# Substitutions in a minibinder against a bacterial DUF59 protein

The target was a bacterial DUF59 domain-containing protein.

Target sequence: MSPNTRDETMDKPLSPTPTADDATPPRASGTEPSLEERVTEALQQIYDPEIPVNIYALGLIYDVEVDGSKVLVRMTLTSPACPVAGSLPGEVEQKVLGVYGVDECDVELVWDPVWNPEMMSDEAKLELGFL

Starting binder sequence: PSAAEIAALEDMRAQLEAIGRPGERALAFERRQVERDRRELVRRYRRGELSRADFEALDAMLDEQLAILRRRQ

Co-folded model of the target and the binder:
Amino acid sequence: MSPNTRDETMDKPLSPTPTADDATPPRASGTEPSLEERVTEALQQIYDPEIPVNIYALGLIYDVEVDGSKVLVRMTLTSPACPVAGSLPGEVEQKVLGVYGVDECDVELVWDPVWNPEMMSDEAKLELGFL
Amino acid sequence: PSAAEIAALEDMRAQLEAIGRPGERALAFERRQVERDRRELVRRYRRGELSRADFEALDAMLDEQLAILRRRQ
Repeated sequence: MSPNTRDETMDKPLSPTPTADDATPPRASGTEPSLEERVTEALQQIYDPEIPVNIYALGLIYDVEVDGSKVLVRMTLTSPACPVAGSLPGEVEQKVLGVYGVDECDVELVWDPVWNPEMMSDEAKLELGFL
Repeated sequence: PSAAEIAALEDMRAQLEAIGRPGERALAFERRQVERDRRELVRRYRRGELSRADFEALDAMLDEQLAILRRRQ
């Protein structure tokens, strides 16, 4: 009897193993998630170092353009006076490059329009006290 | 400071002036962001990434934002 051989992936949610249907890809809304949707989901995993809300919910991602396997992310920061510009865009680039189907990622840091709190999702606004 | 940074800070100042009656948590968040910006500005200056003149100009703009936030408490 070896319980660990039956459930080798059960001990960690970090396992990327498909749930038992290895021949059929998972479905979302009845269709396969697009590359843009997968990139957006990945961006939701990135956080500002000091704000407990992901950068997508903060409204820092202005545009995600997909051309085949190339992705352009146009983003900003909550303030131009805080030059973590060298760290967060790099983290975005690496996260997007890790998405299945992405071969190239360019991240463009922009200041127009300037970020403001109204750009946050309603969930982020509630979390941070704007609603 | 670059022309784009200056323009963005002026736009942020204008946005802070235009905020109506945000709750106490929203004002606290805005103050924390300006204070965070000042900490990073000091760090850049200490590492030699900014001239003294650029540091002083940017710091004065952050002081203006803090002054606006104090008036709204």

All structures and binding effects described here were computed rather than measured.

## Helix 1 and the edges of the interface

In the first trial, a binder with aspartate in place of Glu5, glutamate in place of Arg39 and valine in place of Leu62 was predicted to outperform the starting design. None of the new side chains touched the target steadily, and the salt bridge from Arg39 to target Glu50 was lost, so their contacts did not explain the gain. Elsewhere, binder Gln15 and Phe29 both reached target Trp115. All three substitutions were carried forward.

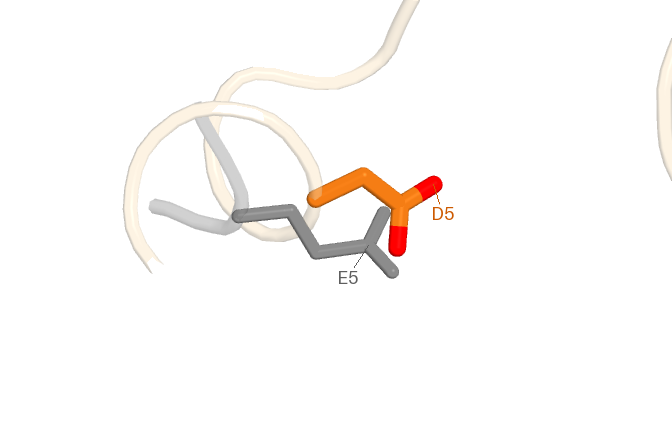
Aspartate (orange) in place of Glu5 (gray), with the old binder laid onto the new pose and no target residue (otherwise blue) near enough to draw. The close-ups each come from a single predicted structure, whose polar contacts are dashed; some don't hold up in repeat predictions, and the text doesn't count them.

The variant with isoleucine in place of both Ala4 and Asp5, modelled with the target, appeared to be a far weaker binder. Neither original residue made steady contact, and the variant could not be placed reliably, which left the cause unclear.

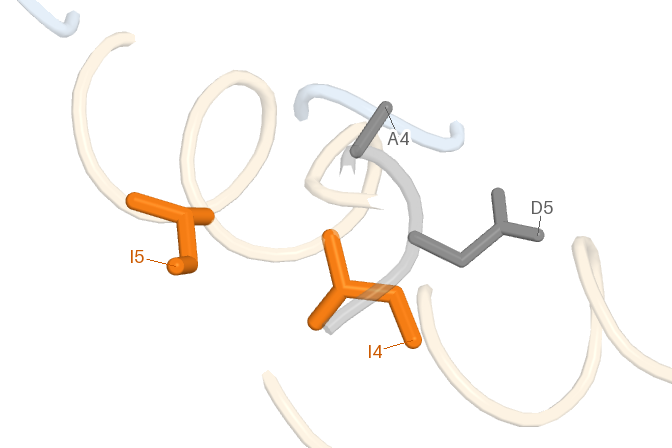
Isoleucine in place of Ala4 and Asp5, overlaid on the earlier pose, with no target residue near enough to draw.

The binder was next altered by glycine in place of Asp11 and leucine in place of Glu40, and its predicted grip stayed about the same. Gly11 only grazed target Val114, against which aspartate had rested, while Leu40 kept the contact with target Pro83 and added Cys82. A small loss and a small gain may have cancelled. Neither substitution was kept.

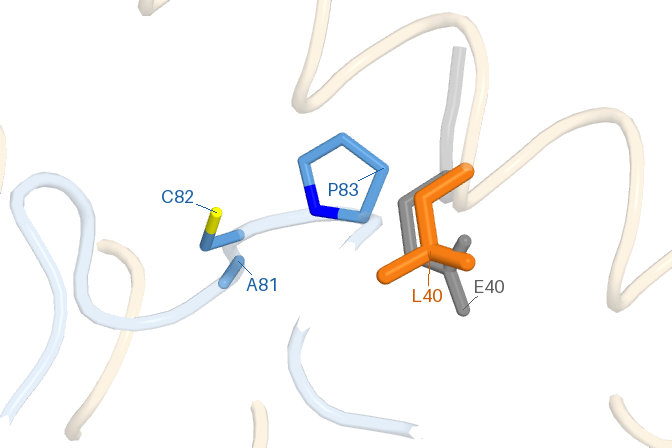
Leucine in place of Glu40, with target Ala81, Cys82 and Pro83.

With isoleucine in place of Ala4 and Asp5 and tyrosine in place of Gln15, predicted binding deteriorated sharply. Gln15 had lain against target Trp115 and Pro117, but no dependable complex emerged to show what tyrosine did there. The first variant remained the best design so far.

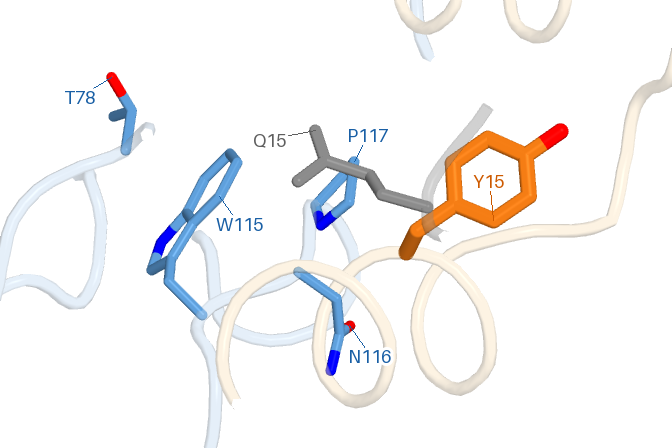
Tyrosine in place of Gln15, overlaid on the earlier pose, with target Trp115, Asn116 and Pro117.

The predicted effect of arginine in place of Met12, tyrosine in place of Gln15 and arginine in place of Glu39 was to strengthen binding. Position 12 shifted its contact from target Ser79 to Pro80, and Tyr15 lay against target Asn116 and Pro117, proline being a common partner for aromatic rings. Arg39 restored the salt bridge to target Glu50, replacing a like charge with an opposite one. Binder Arg36 took over from Arg32 in pairing with that glutamate, and Arg44 gained a hydrogen bond to the backbone of target Ala81. The substitutions could not be credited separately, and all three were retained.

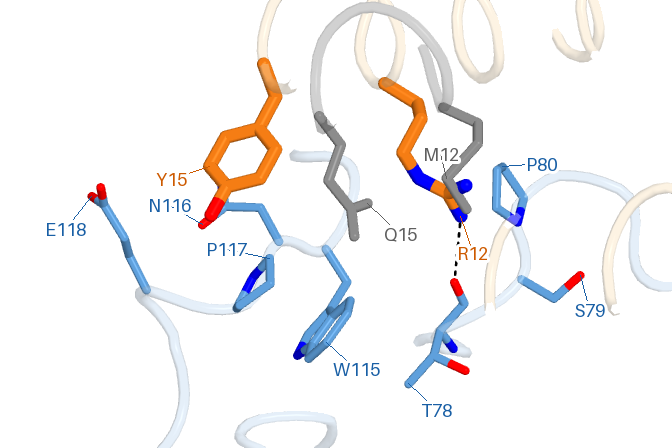
Tyrosine in place of Gln15 and arginine in place of Met12, with target Ser79, Pro80, Asn116 and Pro117.

## Around the target loop from Ser79 to Pro83

In silico, phenylalanine in place of both Asp11 and Arg44, with methionine in place of Glu40, was expected to lower affinity greatly. Phe11 still met target Val114, but Met40 kept only Cys82 of its former target partners. Phe44 could not form arginine's backbone hydrogen bond and scarcely reached target Ala81. Since positions 11 and 40 had tolerated other changes earlier, the loss of Arg44 was a plausible, though unproven, cause.

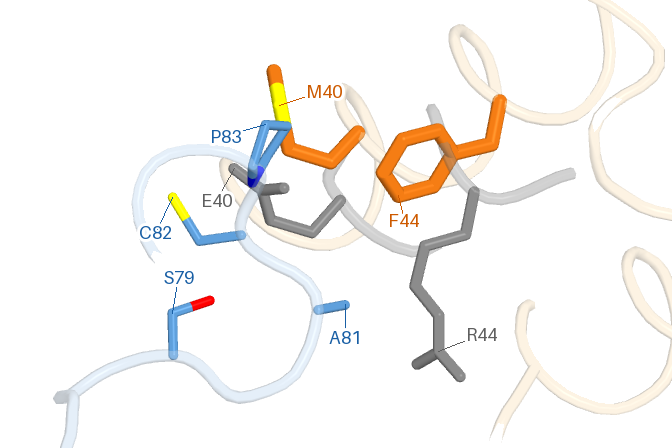
Methionine in place of Glu40 and phenylalanine in place of Arg44, with target Ala81, Cys82 and Pro83.

Glutamine in place of Arg25, with serine in place of Asp37, was predicted to underperform the best design so far by a wide margin. Arg25 had donated a hydrogen bond to the backbone of target Glu127, and Asp37 had formed one with target Ser79. The shorter replacements may have fallen short of these partners, although the variant's position was too uncertain to tell.

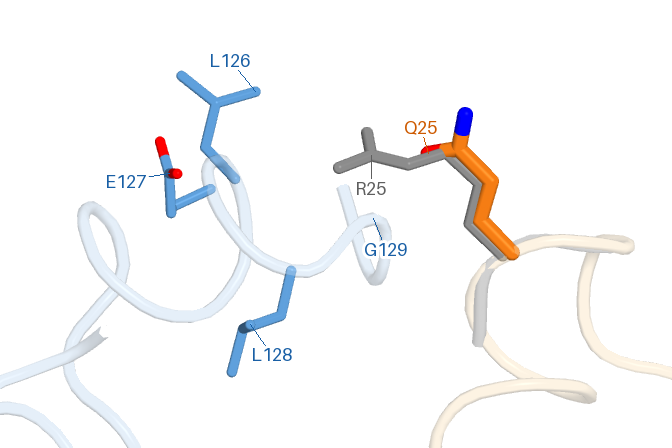
Glutamine in place of Arg25, overlaid on the earlier pose, with target Leu126 to Gly129.

Modelled with the target, the variant carrying arginine in place of Asp11 and glutamate in place of Asp37 seemed a much weaker binder. It adopted no convincing bound arrangement. Asp11 had touched target Val114, while Asp37 had fitted against target Ser79, Pro80 and Ala81. Glutamate preserved the charge, so any harm at position 37 probably came from its extra length.

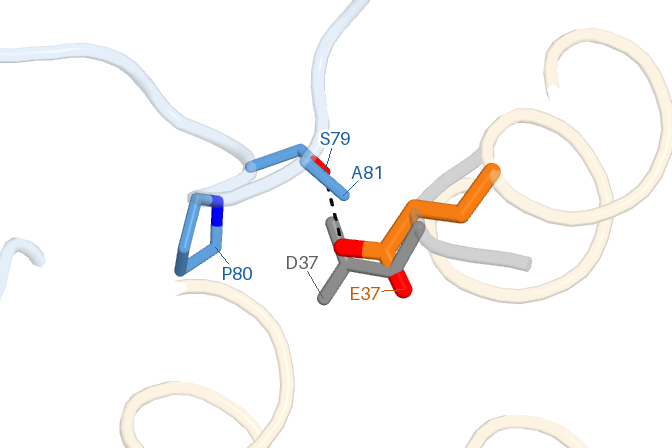
Glutamate in place of Asp37, with target Ser79, Pro80 and Ala81.

When the binder received glutamate in place of Asp37 and arginine in place of Glu40, its predicted grip loosened markedly. Glu40 had rested on target Cys82 and Pro83, so both substitutions lengthened side chains facing the same loop. Crowding was possible, but there was no trustworthy structure to confirm it.

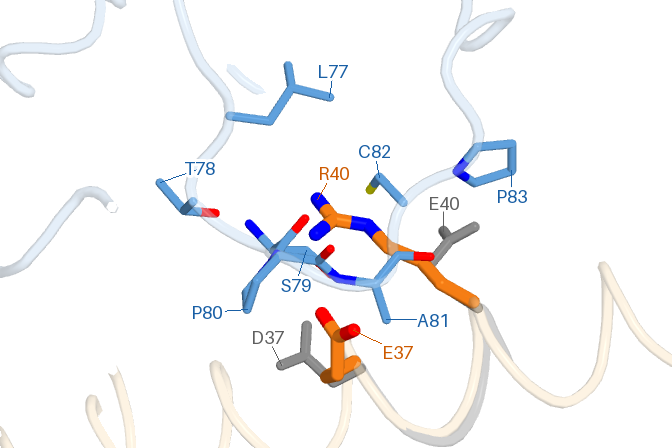
Arginine in place of Glu40 and glutamate in place of Asp37, overlaid on the earlier pose, with target Leu77 to Pro83.

Computed binding after the introduction of tryptophan in place of both Tyr15 and Glu40, and leucine in place of Asp37, deteriorated severely. The new contacts could not be established. Leucine had no side-chain group to hydrogen-bond with target Ser79, and the tryptophans may have been too bulky beside target Pro117 and Pro83. None of these variants displaced the best design so far.

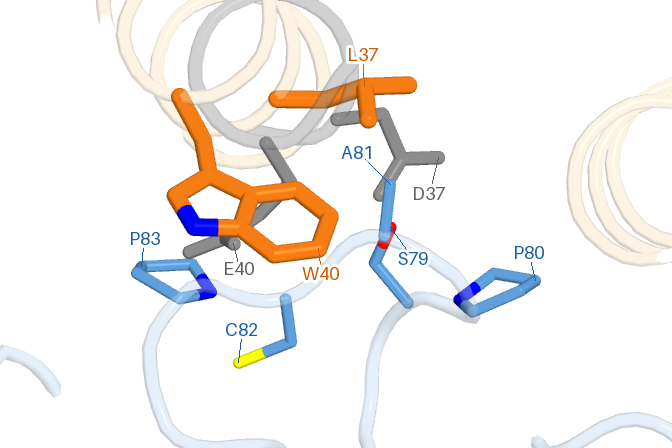
Tryptophan in place of Glu40 and leucine in place of Asp37, with target Ser79 to Pro83.

## Along the binding face of helix 2

What methionine in place of Asp5, lysine in place of Arg12 and serine in place of Phe29 did to predicted binding was to weaken it greatly. Arg12 had touched target Pro80, as had Asp5 faintly, whereas Phe29 had nestled among target Ile51, Trp115, Leu128 and Phe130. A small, polar serine would presumably have left this hydrophobic patch uncovered, though no reliable complex was obtained.

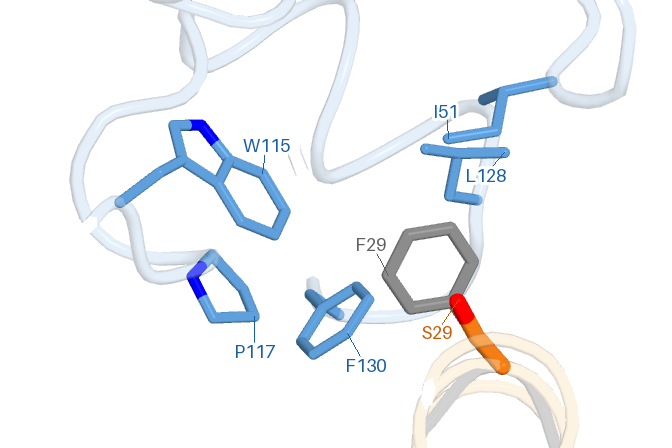
Serine in place of Phe29, overlaid on the earlier pose, with target Ile51, Trp115, Leu128 and Phe130.

Histidine in place of Arg25, valine in place of Gln33 and asparagine in place of Arg39 were computed to lower affinity substantially. The original residues had made polar links to the target's Glu127 backbone, Thr78 and Glu50, respectively. The substitutions put all of these at risk, but without a well-defined complex their effects could not be traced.

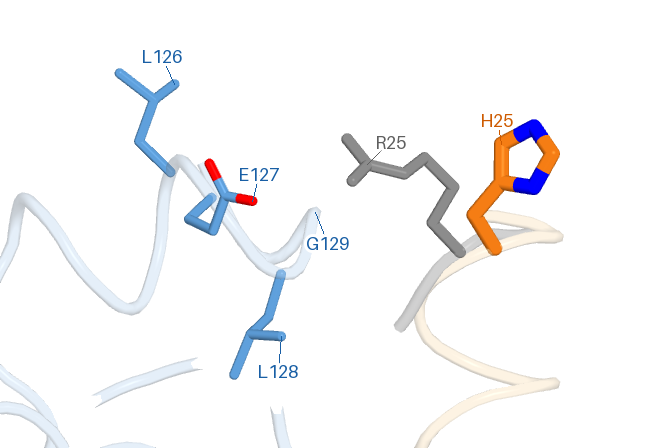
Histidine in place of Arg25, overlaid on the earlier pose, with target Leu126 to Gly129.

The set of tyrosine in place of Leu9, asparagine in place of Arg25 and phenylalanine in place of Asp37 was predicted to fall far below the best design so far. Its placement was unresolved. Leu9 and Asp37 had both bordered target Pro80, where aromatic rings may have fitted poorly, and the hydrogen bonds to target Ser79 and Glu127 were probably forfeited.

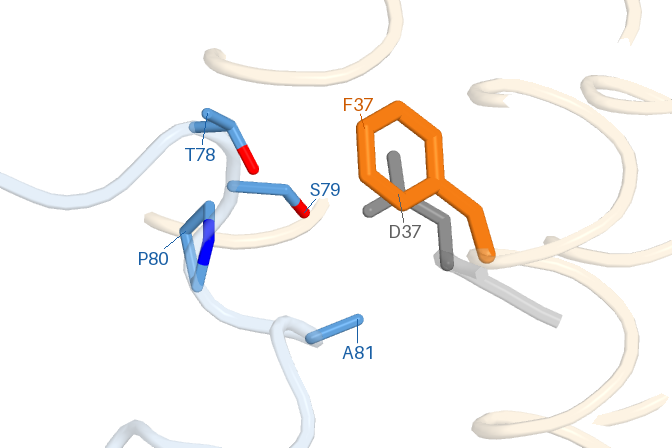
Phenylalanine in place of Asp37, with target Thr78 to Ala81.

The variant with tyrosine in place of Ala26 and isoleucine in place of both Arg44 and the binder's loop residue Glu49 appeared, when modelled, to bind far more weakly. Tyr26 kept alanine's contact with target Phe130, reached Pro117 and hydrogen-bonded to Glu118. Ile44 met target Cys82 and Val84, and Ile49 brushed the latter. However, the hydrogen bonds from positions 25 and 44 to the target backbone disappeared, and Phe29 parted from target Leu128. The new contacts apparently did not repay these losses.

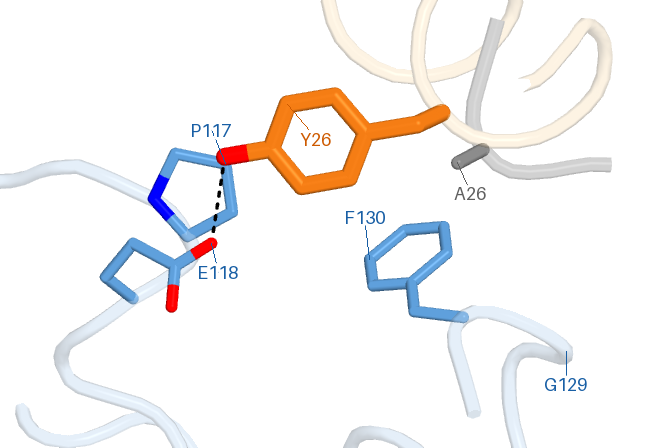
Tyrosine in place of Ala26, with target Pro117, Glu118, Gly129 and Phe130.

The binder was then given isoleucine in place of Phe29, glutamate in place of Asp37 and asparagine in place of Arg44, and its modelled hold slackened considerably. No credible bound structure resulted. Isoleucine, although hydrophobic, may not have spanned the patch from target Ile51 to Phe130 as the ring had, but either substitution facing the target's Ala81 loop could also have been responsible. The best design so far was unchanged.

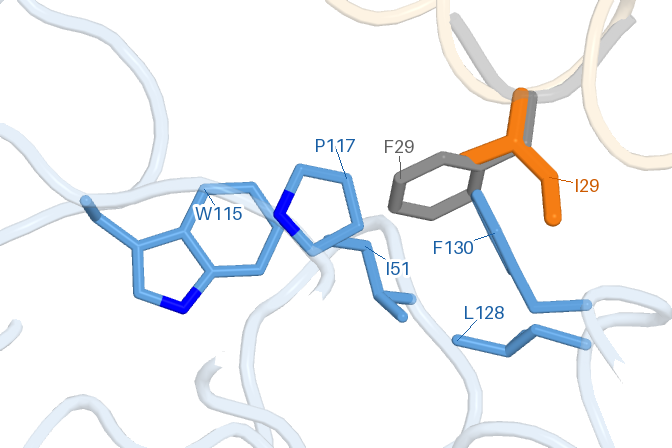
Isoleucine in place of Phe29, overlaid on the earlier pose, with target Ile51, Trp115, Leu128 and Phe130.

## The first turns of helix 1

With isoleucine in place of Ala4 and Asp5, now in the binder carrying Arg12, Tyr15 and Arg39, predicted binding improved greatly. Ala4 had made no steady contact and Asp5 had only skimmed target Pro80. Both isoleucines settled against that proline, and Ile4 also reached target Trp111, nonpolar surfaces well suited to an aliphatic side chain. Binder Arg44 now hydrogen-bonded to the backbone of target Pro80, while Arg12 left that residue and Arg36 lost its salt bridge to target Glu50. Both substitutions were kept.

The same pair had fared far worse in the second and fourth trials. The fourth variant differed from this one only in having Met12 and Glu39, which suggested that the benefit depended on Arg12, Arg39 or both.

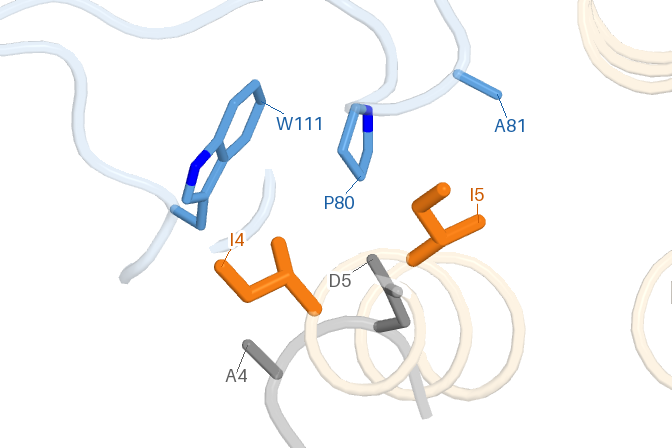
Isoleucine in place of Ala4 and Asp5, with target Pro80, Ala81 and Trp111.

## The interface as a whole

This last variant was the best overall and was predicted to bind far better than the starting design, through a confidently modelled interface. It differed from the start in carrying Ile4, Ile5, Arg12, Tyr15 and Val62.

Final binder sequence: PSAIIIAALEDRRAYLEAIGRPGERALAFERRQVERDRRELVRRYRRGELSRADFEALDAMVDEQLAILRRRQ

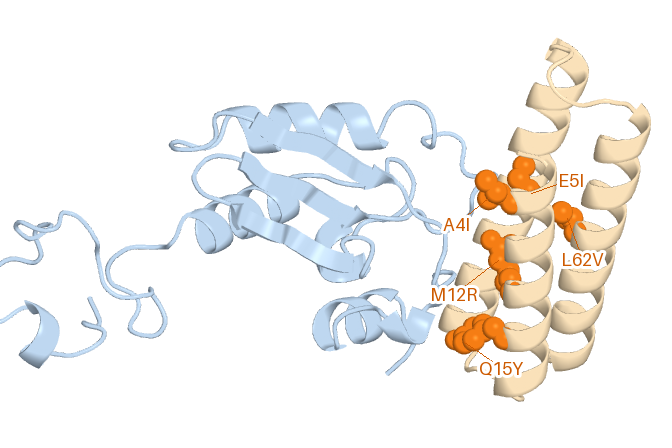
The final complex, with the target in pale blue, the binder in pale orange and the side chains that differ from the start as orange spheres.

Because every trial combined substitutions, the preferences at single positions remained inferences. On helix 2, the predictions favored an aromatic Phe29 against target Ile51, Trp115, Leu128 and Phe130, with a small residue at binder position 26, and a short Asp37 hydrogen-bonded to target Ser79. Around these they favored Arg25 and Arg44 reaching the target backbone, Gln33 meeting target Thr78, and Arg36 and Arg39 facing the target's acidic Asp48 and Glu50. On helix 1 they favored Tyr15 beside target Pro117 and, once Arg12 and Arg39 were present, isoleucines at positions 4 and 5 over the target's Pro80 and Trp111 surface.

Binder positions 11 and 40 tolerated glycine and leucine together. By contrast, every variant that replaced Arg25, Phe29, Asp37 or Arg44 was predicted to bind far more weakly. The predictions thus argued against shrinking Phe29, against even a conservative change at Asp37, and against trading hydrogen bonds to the target backbone for hydrophobic bulk.